The target is a DUF2642 domain-containing protein from Paenibacillus, with this sequence: MYYEAGRPTMPMSSATAVPPGKYMYTPELPHLMQALRPTYWVVTEPVFMDHLLMHVDQKIRLETAAGPLAGTLAGVAVDHVQIDVNGVPHHVRLSQIVYFTKA

Its site spans a helix and the neighbouring strands and loops, where hydrophobic side chains lie among acidic ones. The binder is a nanobody, numbered sequentially rather than by an antibody scheme, and it starts as: DVQLVESGGGVVQPGGSLRLSCVASGYVSSINLVGWYRQAPGKEREKVAHITYRGDIAYADSAKGRFTISRDESKNTVYLQMNSLRPEDTAAYYCRAHTNLTPDSYWGQGTLVTVSS

Computed backbone of the complex, before any changes:
């Protein structure tokens, strides 16, 4: 079965937590979405997240709303990243990152 | 949670080849990045290669041109094909998976590669 990203008919994994970017679909998806009806929203930027993901374990510099952070990118989740600054984990919301550079 | 099991290590002569396998189980649909790492005796663990859920690949300089990372999604398996092996490639090789749910990662127990005449 073949699907395109961004179309209503997309392949579905069995997981209930679907990463951003490509859309996944099964016949069960409409019922699951109705049951999950969340009371809040998370805005994601999947292309930006994919670019960050390429730099896991590399030193990067994040320009955040609270100022710059330079450290090793430890991981990328759907709504935040972990950057290790001098061995101290910092968890930075994706919505609070203005840009990043390689360090 | 995600569990990883590596296999395929062994003893080979210089110039030889090995293919390492990393089989993932558990909540595998959350995995967004799988990497291979190695640690030689007396050295720090270093990244060798990675592959993202979209299929984007990167290699360390020491691996470029000799090692190939690949994935078989139907088997939840990531491979590292190692060619033209050298004595300096001797190390314990580890698979590491990252998830999209938290910044945490999961490690396998490792597989030993020895390159010697």
């Amino acid at each position: 079965m073949y699907y395109e990203a961004g179309r209503p008919t997309m392949p579905m994994s069995s997981a209930t937590a679907v990463p951003p970017g490509k859309y996944m679909y099964t016949p069960e998806l409409p019922h699951l979405m109705q049951a999950l009806r969340p009371t809040y929203w998370v805005v994601t930027e999947p292309v930006f997240m994919d670019h960050l993901l390429m730099h896991v374990d590399q030193k990067i510099r994040l320009e955040t709303a609270a100022g710059p952070l330079a450290g090793t990118l430890a991981g990328v989740a759907v709504d935040h990243v972990q950057i290790d600054v001098n061995g101290v984990p910092h968890h930075v919301r994706l919505s609070q990152i203005v840009y990043f550079t390689k360090a | 949670d995600v569990q990883l099991v590596e296999s395929g290590g062994g003893v080979v002569q210089p110039g030889g080849s090995l293919r390492l396998s990393c089989v993932a189980s558990g909540y595998v649909s959350s995995i967004n990045l799988v990497g291979w790492y190695r640690q030689a005796p007396g050295k720090e663990r270093e990244k060798v290669a990675h592959i993202t859920y979209r299929g984007d690949i990167a290699y360390a300089d020491s691996a470029k041109g000799r090692f190939t990372i690949s994935r078989d999604e139907s088997k939840n398996t990531v491979y590292l094909q190692m060619n033209s092996l050298r004595p300096e490639d001797t190390a314990a090789y580890y698979c590491r998976a990252h998830t999209n749910l938290t910044p945490d990662s999961y490690w396998g127990q490792g597989t030993l590669v020895t390159v010697s005449s």

All structures and effects on binding described here come from computational prediction, not measurement. At the start, CDR1 and CDR2 face target D50, L53 and M54 on the helix, while CDR3 reaches target G75, V78, H80 and Q82. Binder Y37, K47 and R96 gather around target D57.

The first design makes L101M in CDR3, where the leucine only grazes target A77. Predicted binding is essentially unchanged. Methionine makes the same marginal contact, and the starting design stays in place.

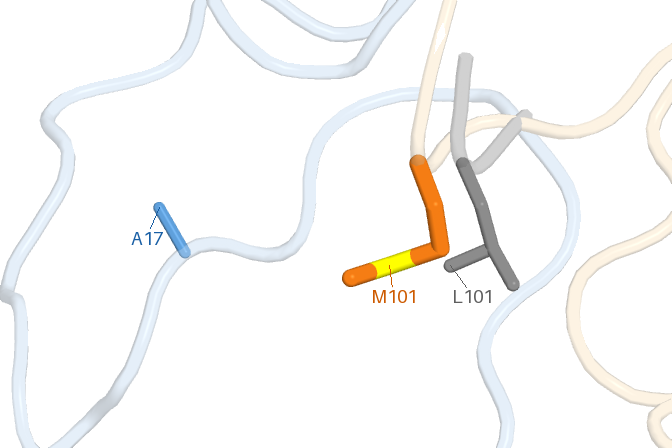
L101M near target A17, with the old side chain gray, the new one orange and target residues blue. Each close-up shows one of several predicted models, with close polar atoms joined by dashes; only those that persist from model to model count as bonds in the text.

Y27I replaces a CDR1 tyrosine that has no lasting contact with the target. It is expected to neither help nor hurt. Isoleucine finds no partner either.

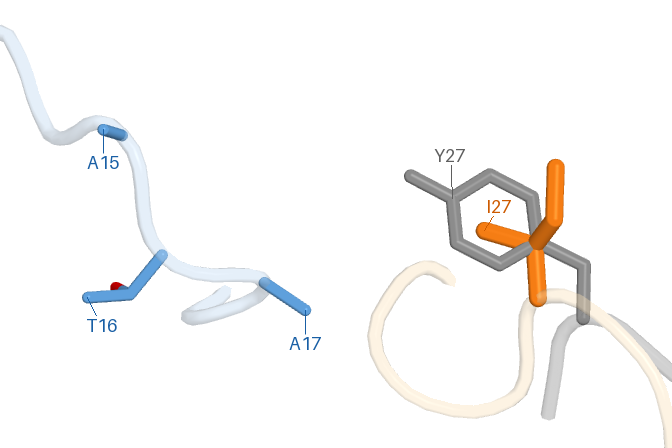
Y27I with target A15, T16 and A17.

S29R+L101S changes a CDR1 serine outside the interface and the leucine beside target A77. Binding is predicted to stay about level. The arginine gains no stable contact, and the new serine brushes A77 as leucine does.

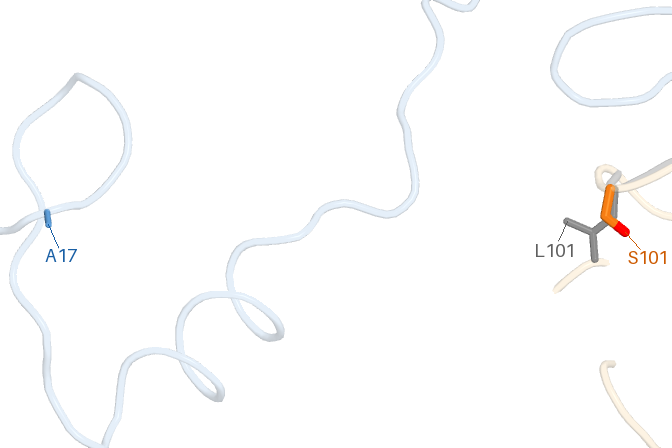
L101S with target A17.

P103T replaces a CDR3 proline that rests against target G75, H80 and Q82. It is predicted to improve binding and becomes the best design so far. Threonine keeps those contacts, adds target V81 and hydrogen-bonds to Q82, although binder H98 leaves target V56. The likely advantage is that threonine both packs against the strands and offers a polar group, which proline's ring lacks.

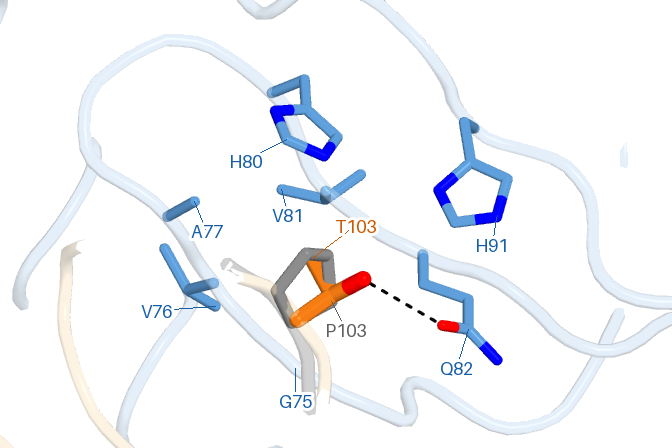
P103T among target G75, H80, V81 and Q82.

Y53L+T103V alters that threonine and a CDR2 tyrosine that hydrogen-bonds to target D50 and lies against target D50 and L53. The pair is predicted to impair binding severely. The new leucine has no stable contact, valine keeps the packing but loses the Q82 bond, and binder N32 loses its bond to the target V76 backbone. Either substitution could account for much of the damage.

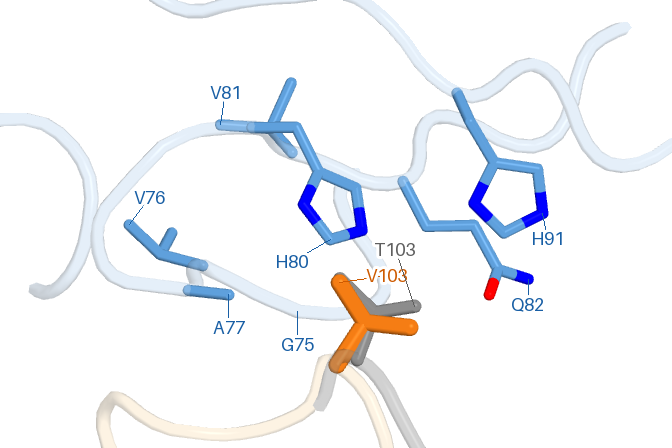
T103V among target G75, H80, V81 and Q82.

L101K puts a positive charge where leucine skims target A77. No real change in binding is expected. Lysine also only skims it, and with methionine and serine similarly neutral, this side chain appears to contribute little.

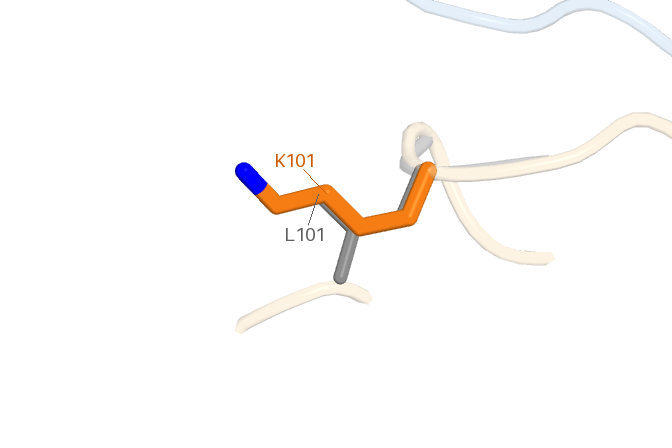
L101K, with no target residue near enough to be drawn.

D56M+I57L changes two CDR2 residues at target M54, which the aspartate leans on and the isoleucine hardly reaches. Predicted binding holds steady. Methionine spreads over target D50, H51 and M54, while leucine remains peripheral. Binder T52 picks up contacts with D50 and M54 as binder Y53 lets go of D50, so gains and losses may cancel.

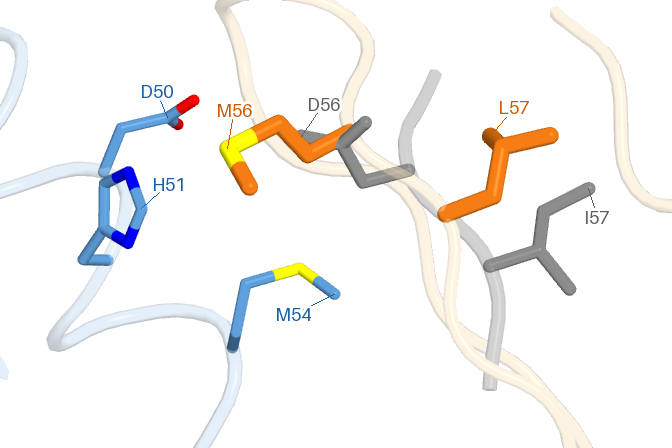
D56M+I57L beside target D50, H51 and M54.

N32T+H50I replaces a CDR1 asparagine, which touches target L53 and bonds to the target V76 backbone, and a CDR2 histidine lying against target M54. The pair is predicted to boost binding and is carried forward with P103T. Threonine keeps the L53 contact without the backbone bond, and isoleucine stays on M54. Binder T52 now packs against target D50 and M54 and takes over the D50 hydrogen bond from binder Y53, while binder Y37 and K47 lose their packing on target D57. An aliphatic partner plausibly suits M54 better than histidine, but neither substitution is tested alone.

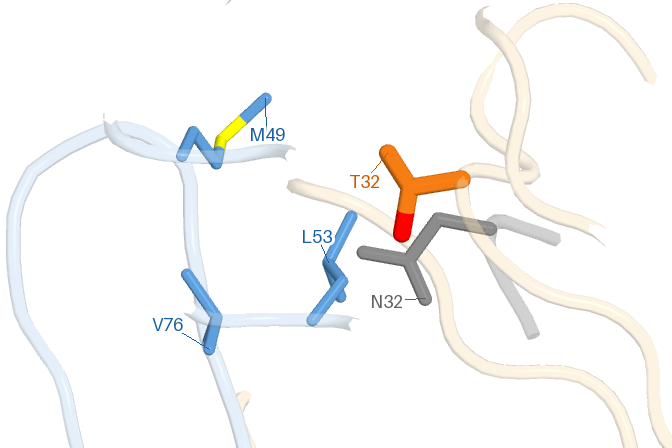
N32T with target M49, L53 and V76.

T52G+R96W removes that CDR2 threonine side chain from target D50 and M54, and replaces the CDR3 arginine that forms a salt bridge with target D57. It is expected to hurt greatly. The binder can no longer be placed reliably on the target, so new contacts cannot be described. Losing partners for both aspartates is a plausible cause, as is the bulk of tryptophan.

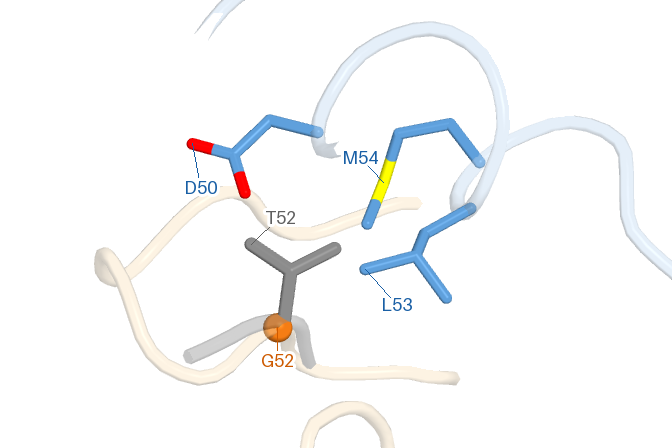
T52G with target D50, L53 and M54.

I50L+R96A changes the isoleucine on target M54 and the same arginine at target D57. It is predicted to diminish binding. Leucine still meets M54, but alanine cannot supply the salt bridge. Binder Y53 also loses its packing on target M49, as does binder N100 on target V78. The missing charge pair is the likelier cause, though leucine's shape may contribute.

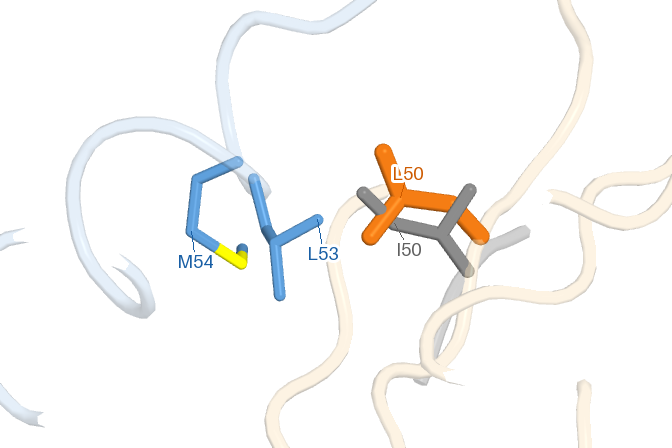
I50L beside target L53 and M54.

D56N+T99L replaces the aspartate that touches target M54 close to the like-charged target D50, along with a CDR3 threonine at the fringe of target V76 and A77. Binding is predicted to be much the same, and the pair is not kept. Asparagine retains M54 and hydrogen-bonds to D50, while leucine just brushes V76. The contacts do not explain why the better charge match brings no gain.

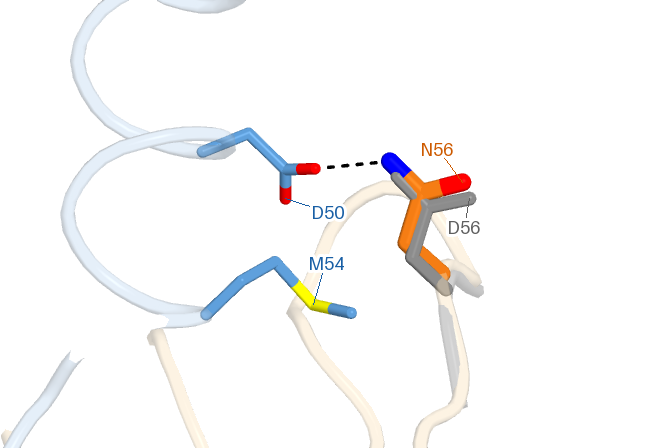
D56N beside target D50 and M54.

I50F+T103V changes the isoleucine on target M54 and the threonine bonded to target Q82. It is expected to hurt. Both new side chains keep their packing partners, but the Q82 hydrogen bond disappears. Both designs containing T103V share that loss, which points to the hydroxyl, although phenylalanine may also fit less well.

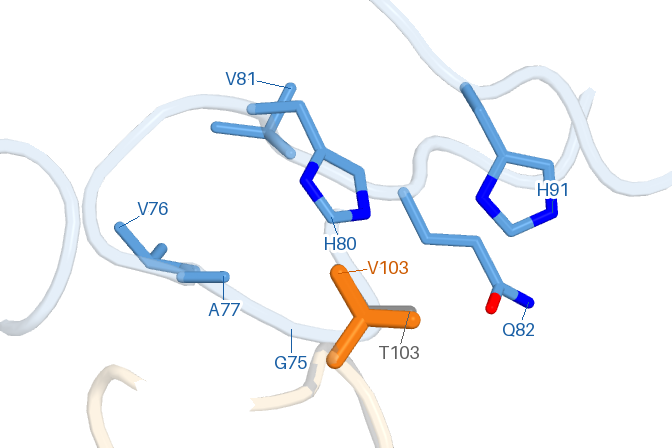
T103V near target G75, H80, V81 and Q82, with the old binder overlaid on the new pose.

Y53S shortens the tyrosine that, in the best design so far, covers target M49, D50 and L53 and bonds to the target P46 backbone. It is predicted to impair binding. Serine holds none of these contacts, and binder T32 and T52 come away from target L53 and D50, respectively. A new salt bridge from binder R54 to D50 does not compensate. Since leucine also loses contact here, the position seems to need tyrosine's reach and broad ring.

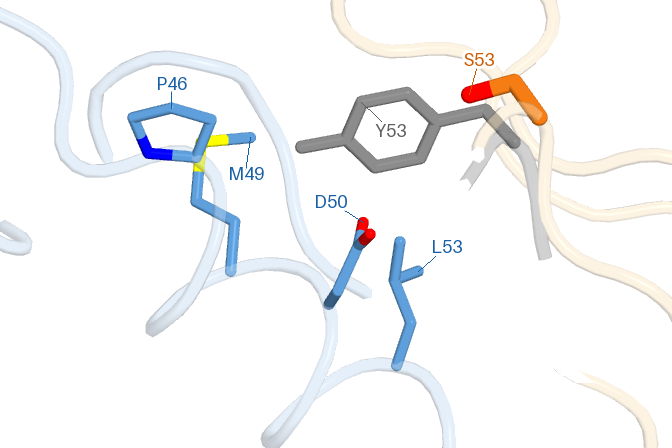
Y53S with target P46, M49, D50 and L53.

T103P restores proline where threonine packs along the target strands and bonds to Q82. It is predicted to diminish binding. The bond and the contact with target V81 vanish, and the binder shifts on the target. This single reversal supports the value of threonine even with N32T+H50I present.

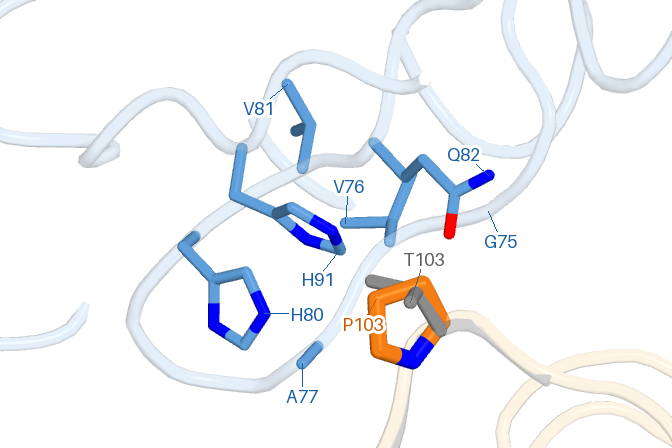
T103P among target G75, H80, V81 and Q82.

R54A+N100Y replaces a CDR2 arginine lying on target V47 and D50, and a CDR3 asparagine that packs against target V78 and pairs with its backbone. The expected effect is neutral. Alanine scarcely reaches D50, while tyrosine preserves both V78 interactions. A bond between backbones probably leaves some freedom in the choice of side chain.

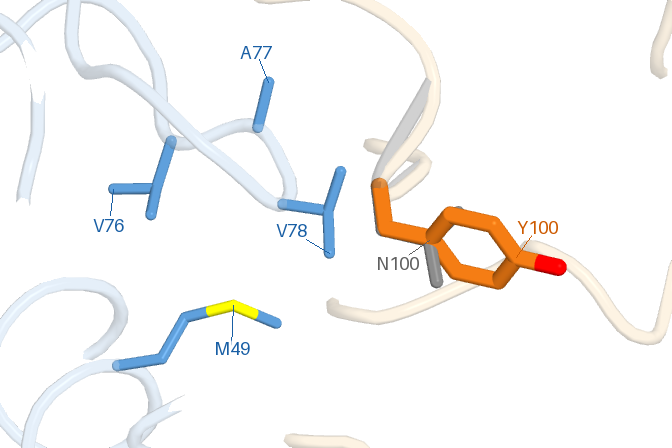
N100Y with target M49, V76, A77 and V78.

D56N+A58V changes the aspartate on target M54 near target D50, and a CDR2 alanine that only grazes M54. It is expected to help and becomes the best design so far. Asparagine hydrogen-bonds to D50, and both new side chains pack against M54. Binder T52 moves its packing from M54 to target L53, the binder R54 backbone bonds to D50, and binder K47 regains target D57. Because D56N is neutral alongside T99L, valine's added hydrophobic contact may make the difference, alone or together with the relief of charge repulsion.

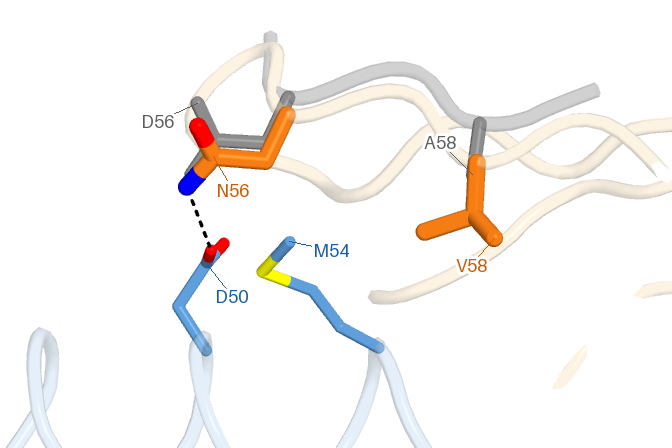
D56N+A58V beside target D50 and M54.

R54Y+V58I replaces the arginine on target V47 and D50 and enlarges the valine on target M54. It is predicted to impair binding. Both keep their contacts, and tyrosine adds target P46. Binder Y53, however, trades its bond to the P46 backbone for one from its own backbone to D50, and binder T32 and K47 lose their packing on target L53 and D57. The new shapes may displace their neighbours, but their effects cannot be separated.

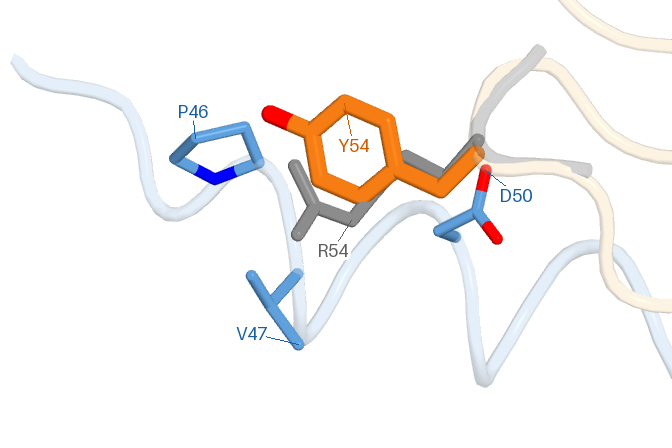
R54Y near target P46, V47 and D50, with the old binder overlaid on the new pose.

The best design overall carries N32T+H50I+D56N+A58V+P103T. It is predicted to bind far better than the start, with moderate confidence in the modelled interface. Its sequence is: DVQLVESGGGVVQPGGSLRLSCVASGYVSSITLVGWYRQAPGKEREKVAIITYRGNIVYADSAKGRFTISRDESKNTVYLQMNSLRPEDTAAYYCRAHTNLTTDSYWGQGTLVTVSS

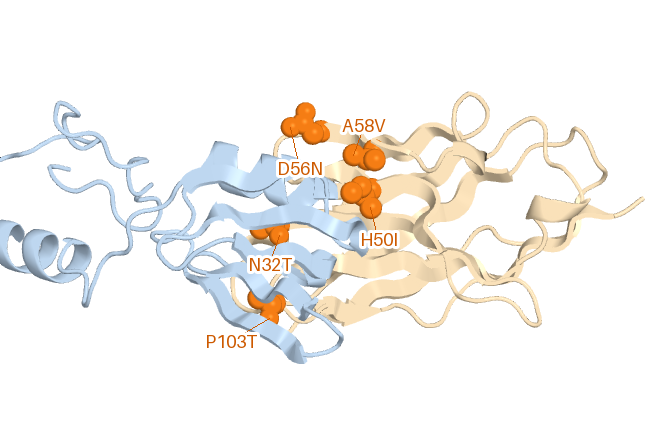
The final complex, with the target pale blue, the binder pale orange and the substituted side chains as orange spheres.

On the target helix, the predictions favor branched aliphatic side chains around M54, supplied by binder I50 and V58, and neutral hydrogen-bond partners for D50, supplied by binder T52 and N56. They favor tyrosine at binder position 53 to span the helix from P46 to L53, with binder T32 and L33 also covering that leucine. At target D57 they favor the positive charge of binder R96, supported by Y37 and K47. In CDR3, threonine at position 103 packs against the strands and bonds to target Q82, while position 100 pairs with target V78 through its backbone.

The substitutions tried at binder positions 27, 29 and 101 offer no predicted gain. The predictions argue against shrinking binder Y53 or giving up the hydroxyl of T103. Less certainly, because the evidence comes from paired substitutions, they also argue against removing binder T52 or R96, or adding bulk beyond I50 and V58.